This site on the NrtR DNA-binding winged helix domain-containing protein from Iodobacter poses a mixed chemical problem. An antibody has to cover helices bearing both positive and negative charges while also fitting a glycine-rich turn that offers little except backbone. Every structure here is computed rather than measured, and so is every effect, which comes from comparing how a prediction model rates the interfaces.

Target sequence: MMPIFCLPERFTIAQLKSVTEAIIEKPVQRKSLMHRIEVSSIFNISDEKISSGGRLAQLYSLKPGADLMNFERNLSS

Starting antibody Fv: VH: QVQLQESGGDLVKPGGSLRLSCAASGFTFSSYYMNWVRQAPGKGLEWLSSISEDGSYINYADSVKGRFTISRDNAKNSLYLQMNSLRAEDTAVYYCARLRGPEPGDDEFEYWGQGTLVTVSS VL: QSALTQPPSASGSPGQSVTISCTGTSSDILVYFSVSWYQQHPGKAPKLMIYENSERPSGVPDRFSGSKSGNTASLTVSGLQAEDEADYFCSSAEIYSGYVFGGGTKLTVL

The predicted pose of the binder on its target:
Amino acid sequence: MMPIFCLPERFTIAQLKSVTEAIIEKPVQRKSLMHRIEVSSIFNISDEKISSGGRLAQLYSLKPGADLMNFERNLSS
Amino acid sequence: QVQLQESGGDLVKPGGSLRLSCAASGFTFSSYYMNWVRQAPGKGLEWLSSISEDGSYINYADSVKGRFTISRDNAKNSLYLQMNSLRAEDTAVYYCARLRGPEPGDDEFEYWGQGTLVTVSS
Amino acid sequence: QSALTQPPSASGSPGQSVTISCTGTSSDILVYFSVSWYQQHPGKAPKLMIYENSERPSGVPDRFSGSKSGNTASLTVSGLQAEDEADYFCSSAEIYSGYVFGGGTKLTVL
């Protein structure tokens, strides 16, 4: 049974990175993740930002019907 | 070489005010969020505040919100902390700190000053 | 109280390995955020030893290693040396609450 690490409905890149690393059990480089987000088109950029650590961070969400597990599977080699 | 040097620590009475400064060199100051972190004697580290590159976004820990004001002057490569309504529990060494890199996700404190001691006592 | 919990002390003899834990208390913070580790000798500023759970800054020897599983992170110091005697703090980020530090672990080399 896979660990249940769920992203909130709206999430930061840091949250996505950490959850993805837990699922695929491999480190994920932030630059690679950002590139994959740009080309995958399964994410919406939220109109809201949030305080994350000391920074103002962009929030994202999944598009309706998006396959996050497939996105994360494709990050592992 | 990245260097950070705090100054302005002093002995003050409860209810008093104090302004700390941090002089930065060895990097493009205006490209980085800057931070204040304090450490009470014999205790752990407490993040206090962050300020964005151009000062447009500022964040405070609840323990100091409303009493402390972070600011920066990029022309002088300087970071400031105005501390008002000081309390005994504000007694600490105050550090300015820079994150590991300018990019989102480089959110680790790689560079620290030597610290400046603030003592709040009657 | 901190969102990150560490044991207050740890010890080992020269040449041994010591592991220091860091656990999120109530928010699954380390599930969602990377952990970093700082070493602090008395009277000195903290020094970054580990970032992004397991990465070492340049100049940090590879006998310092970090890992994370679930809501718990670990710093392991192998080949323990006298100069490793210091305080060690874990740290991470929170939503709306800035950066957080564990309470620290005093490592004693026997």

H: and L: mark the binder's heavy and light chains, and residues without a prefix belong to the target. Numbering is sequential along each chain.

At the start, H:Tyr33 and H:Tyr57 lie against Arg55, which forms a salt bridge with H:Asp107. CDR-L3 follows the strand and turn from Ile50 to Gly54, while CDR-L1 meets the helices. This design serves as the current lead until a candidate beats it, and only then are swaps carried forward.

## Candidate 1

H:p.Pro104Glu / L:p.Ser34Tyr / L:p.Tyr96Asn is predicted to improve binding. In CDR-H3, H:Glu104 keeps proline's backbone hydrogen bond to Arg30, adds bonds to Thr12 and the backbone of Ile13 and Ala14, and nestles against Ile13, Ala14 and Ala57. A carboxylate plausibly suits the exposed amides at this helix start.

In CDR-L1, L:Ser34 only grazes the target, whereas tyrosine is long enough to hydrogen-bond with Lys17 and Glu21. L:Asn96 retains the Ile50 contact and backbone pairing with Ser51. All three swaps enter the current lead, with their individual contributions unresolved.

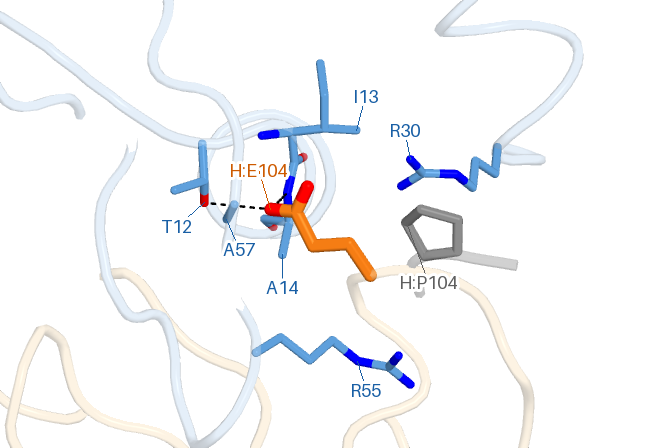
H:p.Pro104Glu, with the old side chain gray, the new one orange and target residues including Thr12, Ala14 and Arg30 blue. Here and below, any dashes link polar atoms that lie close in one sampled model; the text follows the consensus of the predictions, so the two can differ.

## Candidate 2

With L:p.Tyr32Val / L:p.Phe33Tyr in CDR-L1, the modelled interaction gets stronger. L:Tyr32 spreads over Cys6, Leu7, Pro8 and Gln15, while valine settles against Cys6 and Val19, suggesting that a compact hydrophobe is enough here. Either ring at L:33 rests on Gln15. Elsewhere, L:Tyr34 gains packing against Lys17 and H:Glu104 lets go of Ile13. Both swaps are carried forward.

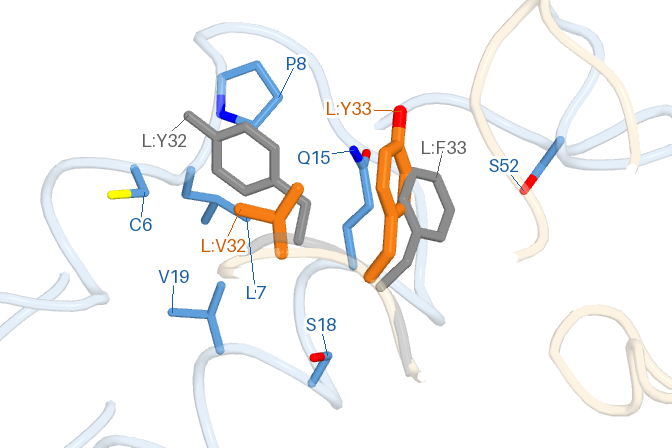
L:p.Tyr32Val / L:p.Phe33Tyr, with target residues including Cys6, Gln15 and Val19.

## Candidate 3

The pair H:p.Gly101Gln / L:p.Asp28Trp is predicted to impair binding. H:Gln101 makes the same backbone hydrogen bond to Arg55 as glycine, but tryptophan in CDR-L1 gives up aspartate's contact with Cys6. The H:Glu103 salt bridge to Arg30 and the H:Glu104 bond to Ala14 also disappear, so the added bulk may disturb CDR-H3. The current lead stays.

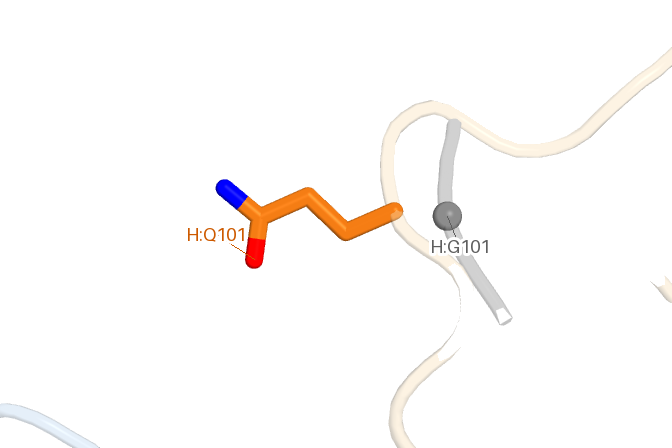
H:p.Gly101Gln, with no target residue near enough to draw.

## Candidate 4

After H:p.Tyr33Gln / H:p.Tyr57Leu / H:p.Leu99Trp, the modelled interface deteriorates sharply. In the current lead, these CDR-H1 and CDR-H2 tyrosines together cover Gly54, Arg55 and Leu56, while H:Leu99 just brushes Arg55. The candidate cannot be placed reliably, so its contacts are unknown. Losing both rings while adding a bulky indole nearby may spoil the fit around Arg55.

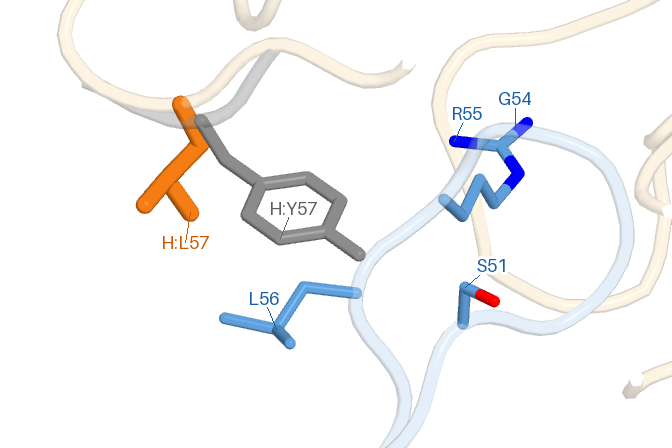
H:p.Tyr57Leu laid onto the earlier design's pose, beside Ser51, Gly54, Arg55 and Leu56.

## Candidate 5

Combining H:p.Leu99Ser / L:p.Ala93Tyr makes the modelled interaction much weaker. Both original residues make only marginal contact, H:Leu99 with Arg55 and L:Ala93 with Ser52 and Gly53. No dependable pose emerges to explain the drop. Tyrosine might crowd the turn, or serine might remove support from the base of CDR-H3.

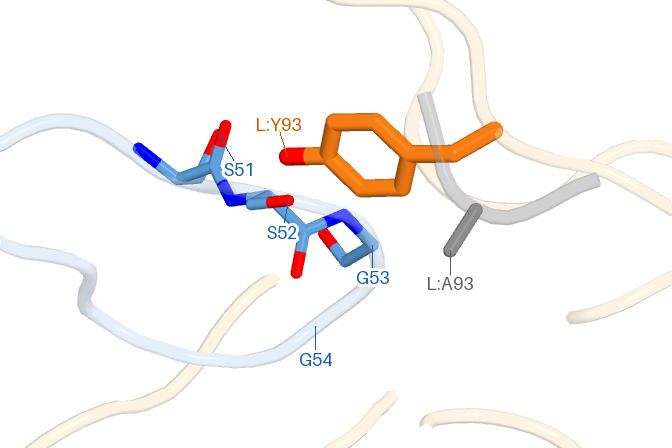
L:p.Ala93Tyr superimposed on the earlier design's pose, with Ser51 through Gly54.

## Candidate 6

With L:p.Tyr34Asp / L:p.Ser54Thr, the modelled interface deteriorates. L:Asp34 forms salt bridges with Lys17 and Arg30, but it also puts a negative charge near Glu21, tyrosine's hydrogen-bond partner. Meanwhile H:Arg100 approaches the like-charged Arg30, and H:Gly101 and H:Pro102 lose their backbone bonds to Arg55. Position L:54 has no stable contact either way, so L:34 is the likelier cause. New salt bridges need not pay off among mixed charges.

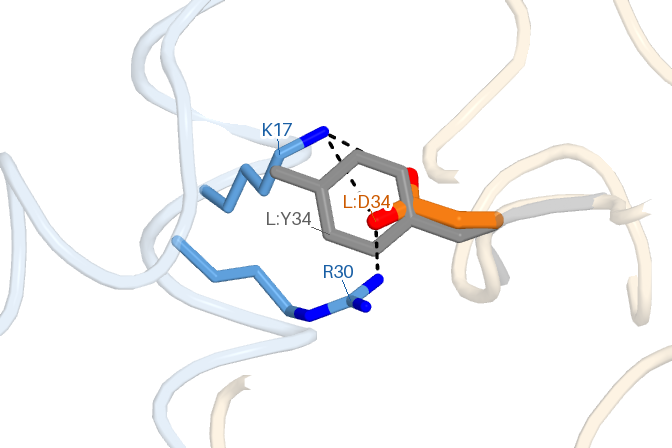
L:p.Tyr34Asp near Lys17 and Arg30, with the old binder laid onto the new pose.

## Candidate 7

H:p.Tyr33Leu / H:p.Leu99Lys / L:p.Tyr99Gly is predicted to impair binding severely. H:Leu33 still meets Arg55 but has no hydroxyl for the Leu56 backbone. Glycine at L:99 removes a ring that covers Gly53 and Gly54 and hydrogen-bonds to the latter. H:Lys99 does bond to the Gly53 backbone, and H:Glu53 pairs with Arg55, yet these gains apparently cannot replace flat rings lying against the turn.

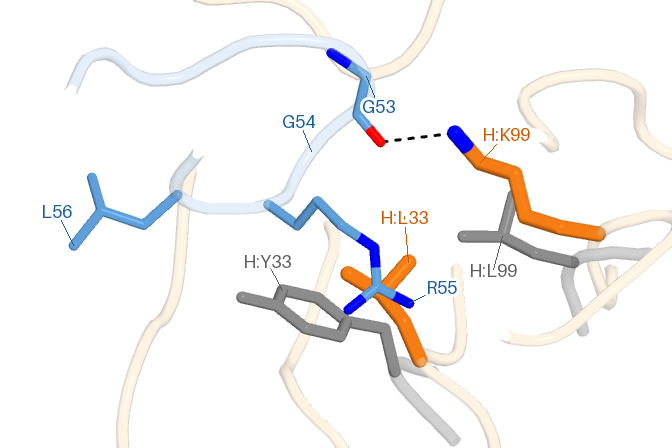
H:p.Tyr33Leu / H:p.Leu99Lys alongside Gly53 through Leu56.

## Candidate 8

The swaps are H:p.Gly101Ser / L:p.Gly98Ala, and the modelled interaction gets far weaker. H:Ser101 preserves the backbone bond to Arg55. L:Gly98 skims Gly53 and Gly54, while alanine skims only Gly53. Other losses include L:Glu94's backbone pairing with Gly53 and H:Tyr57's packing against Arg55. Glycine permits tight approaches and unusual backbone angles, so even a small side chain may reshape either loop.

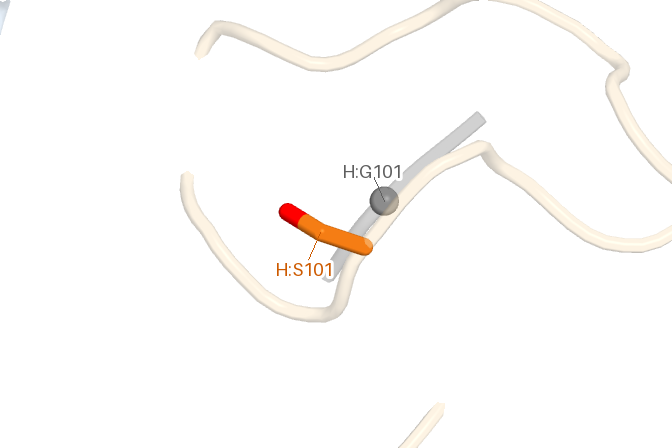
H:p.Gly101Ser, with no target residue within drawing distance.

## Candidate 9

Introducing H:p.Tyr33Ser / L:p.Ile95Leu weakens the modelled interaction. H:Ser33 hardly reaches Arg55 and loses tyrosine's contacts with Gly54 and the Leu56 backbone, presumably because its hydroxyl sits on too short a side chain. In CDR-L3, leucine keeps Ile50 and Ser52 but loses Gln15, which may also contribute.

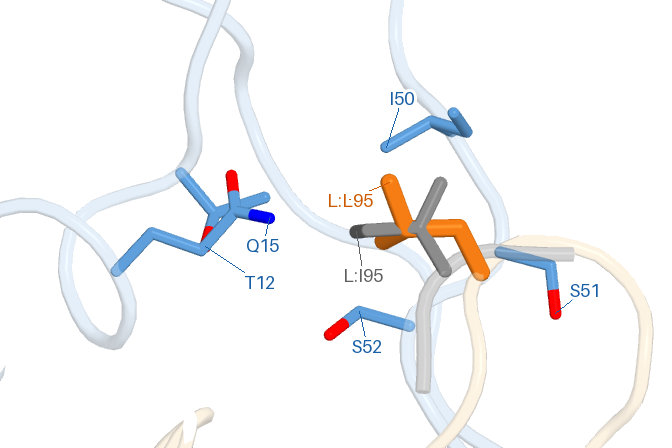
L:p.Ile95Leu among target residues including Gln15, Ile50 and Ser52.

## Candidate 10

Under H:p.Tyr33Asp / H:p.Tyr57Thr, the modelled interface deteriorates. H:Asp33 trades tyrosine's packing and hydrogen bond for a salt bridge with Arg55. H:Thr57 retains only a glancing contact with Leu56, and H:Ser50 comes away from Gly54. Arginine has a flat face as well as a charge, and with H:Asp107 already supplying a countercharge, aromatic cover seems more useful than another acid.

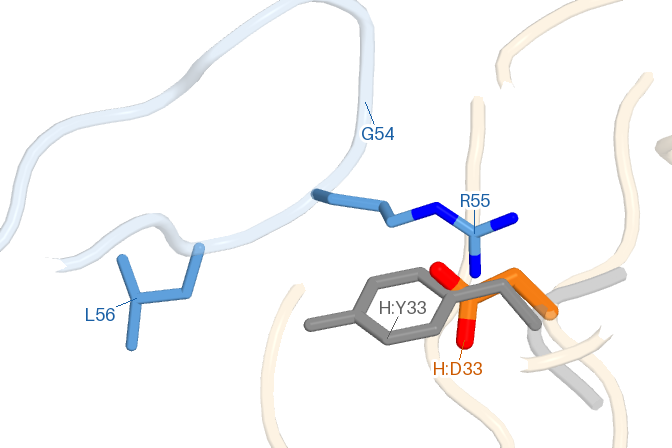
H:p.Tyr33Asp next to Gly54, Arg55 and Leu56.

## Candidate 11

L:p.Asp28Glu / L:p.Val31Phe leaves predicted binding essentially unchanged. L:Glu28 loses aspartate's contact with Cys6, while L:Phe31 keeps Cys6 but drops Pro3. This edge of CDR-L1 appears fairly tolerant. With no gain, the current lead remains the design from candidate 2.

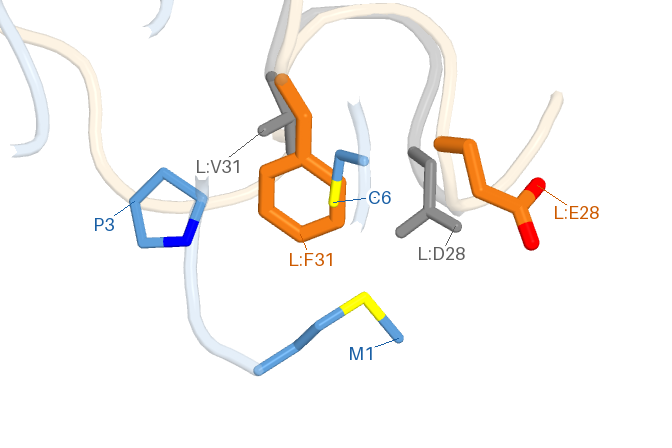
L:p.Asp28Glu / L:p.Val31Phe with Met1, Pro3 and Cys6.

## Candidate 12

For H:p.Tyr33Ser / H:p.Pro102Met / H:p.Glu104Ser, the modelled interaction is much weaker. No trustworthy pose is available, so only the old contacts offer clues. The swaps remove H:Tyr33's ring from Arg55, replace a rigid proline whose backbone bonds to that arginine, and delete the carboxylate linking Ala14 and Arg30. H:Ser33 also appears in the milder decline of candidate 9, hinting that the CDR-H3 swaps add damage.

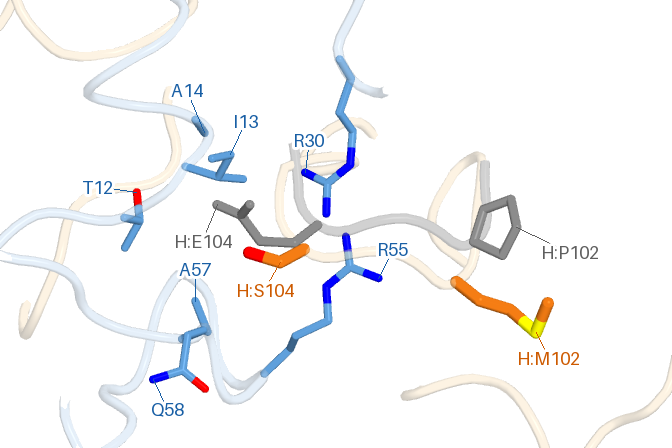
H:p.Pro102Met / H:p.Glu104Ser with target residues including Ala14, Arg30 and Arg55.

## Candidate 13

H:p.Glu104Leu / H:p.Asp106Pro is predicted to impair binding greatly. Leucine cannot reproduce glutamate's bond to the Ala14 backbone or its salt bridge, and it merely brushes Arg30 and Lys31. H:Pro106 turns a faint Arg55 contact into a backbone hydrogen bond, but H:Glu103 and H:Asp107 lose their salt bridges to Arg30 and Arg55, respectively. Removing acids and constraining the backbone probably upsets the loop's whole polar network.

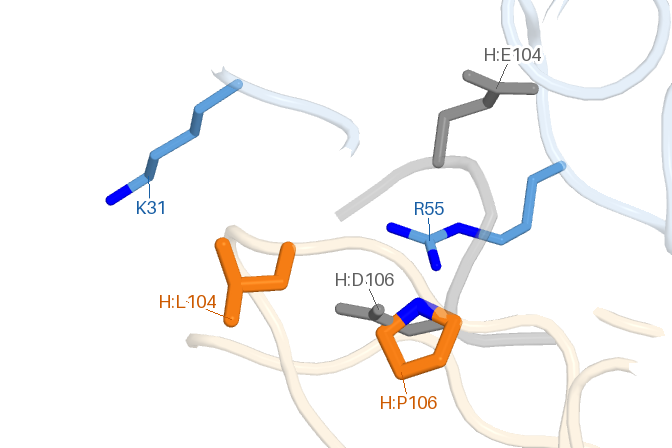
H:p.Glu104Leu / H:p.Asp106Pro near Lys31 and Arg55, with the old binder overlaid on the new pose.

## Candidate 14

With H:p.Tyr57Arg / H:p.Asp107Met / L:p.Asp28Asn, the modelled interface deteriorates badly. In the current lead, H:Tyr57 leans on Arg55 and Leu56, H:Asp107 pairs with Arg55, and L:Asp28 touches Cys6. The new pose is too uncertain to read, but taking away Arg55's countercharge while placing another arginine beside it is a plausible source of repulsion.

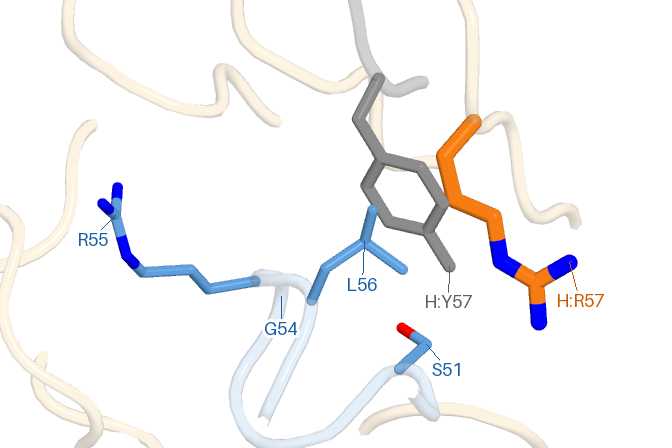
H:p.Tyr57Arg with Ser51, Gly54, Arg55 and Leu56.

## Candidate 15

This candidate carries H:p.Asn59Gln / H:p.Asp106Met / L:p.Tyr34Thr, and the modelled interaction gets much weaker. The heavy-chain swaps add contacts: H:Gln59 reaches Ser51 and Gly54, and H:Met106 engages Arg30 and Arg55. L:Thr34, however, loses tyrosine's hydrogen bonds to Lys17 and Glu21, probably for lack of reach. H:Glu104 also exchanges its Ala14 bond and Arg30 salt bridge for contacts with Gln58. These losses appear to outweigh the gains.

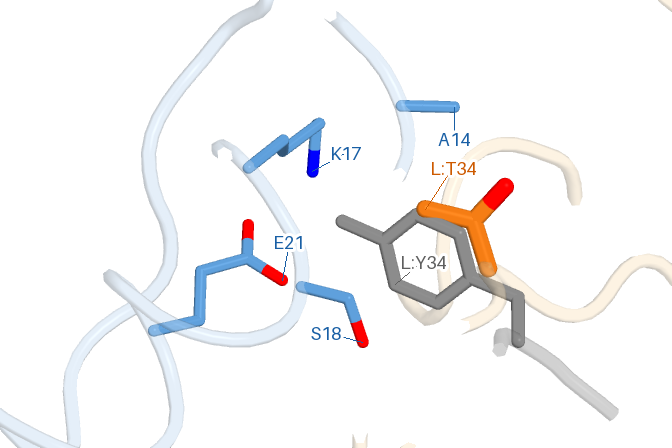
L:p.Tyr34Thr facing Ala14, Lys17, Ser18 and Glu21.

## Candidate 16

Together, H:p.Glu104Met / L:p.Val32Ser / L:p.Gly98Asn are predicted to impair binding heavily. The model settles on no reliable arrangement, and each swap is suspect. Methionine lacks the carboxylate that engages Ala14 and Arg30, serine offers less nonpolar surface to Cys6 and Val19, and asparagine adds bulk where glycine passes close to the target's turn.

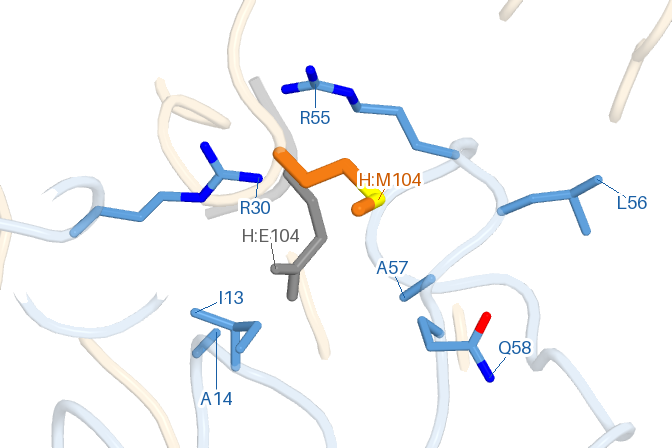
H:p.Glu104Met amid target residues including Ala14, Arg30 and Ala57.

## Candidate 17

After L:p.Ile29Thr / L:p.Val31Ile / L:p.Glu94Lys, the modelled interface improves. The contacts do not explain why. Position L:29 has no lasting target contact with either residue, L:Ile31 meets Pro3 and Cys6 as valine does, and L:Lys94 keeps the backbone pairing with Gly53 despite the charge reversal. L:Tyr33 even loses its packing against Gln15. All three swaps are kept as a group.

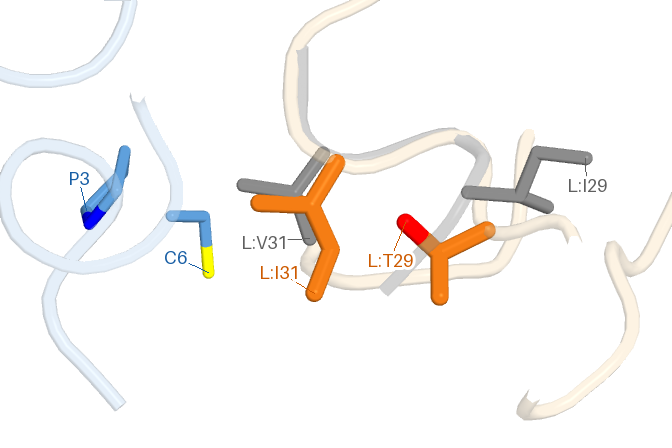
L:p.Ile29Thr / L:p.Val31Ile with Pro3 and Cys6.

## The resulting design

Candidate 17 is the best design overall. It combines its own swaps with those of candidates 1 and 2, has a confidently modelled interface, and is predicted to bind far better than the start.

Final sequence: VH: QVQLQESGGDLVKPGGSLRLSCAASGFTFSSYYMNWVRQAPGKGLEWLSSISEDGSYINYADSVKGRFTISRDNAKNSLYLQMNSLRAEDTAVYYCARLRGPEEGDDEFEYWGQGTLVTVSS VL: QSALTQPPSASGSPGQSVTISCTGTSSDTLIVYYVSWYQQHPGKAPKLMIYENSERPSGVPDRFSGSKSGNTASLTVSGLQAEDEADYFCSSAKINSGYVFGGGTKLTVL

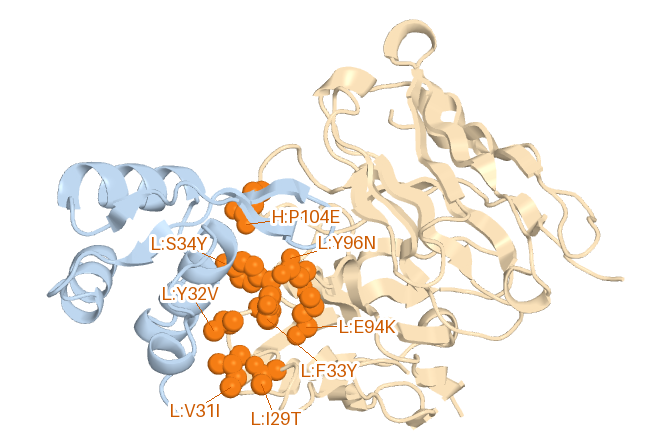
The whole final complex, with the target pale blue, the binder pale orange and side chains that differ from the start as orange spheres.

The predictions favor aromatic cover for the stretch from Gly53 to Leu56. Tyrosines at H:33, H:57 and L:99 provide it, with H:Asp107 balancing the charge of Arg55. Beside them, CDR-L3 pairs with the target backbone through L:94 and L:96, where side chains can vary, and L:Ile95 supplies nonpolar packing.

On the helices, the predictions favor glutamate at H:104 for Thr12, Ala14 and Arg30, and a long, neutral hydrogen-bonding tyrosine at L:34 spanning Lys17 and Glu21. Modest hydrophobes at L:31 and L:32 suit the patch around Cys6.

They argue against shrinking those tyrosines, stripping acids from CDR-H3, putting an acid at L:34, or replacing H:Gly101, L:Gly98 and H:Leu99, however slight their contacts look. Since every candidate combines swaps, these positional preferences remain inferences. In these models, a new salt bridge repeatedly fails to make up for a lost, well-seated tyrosine.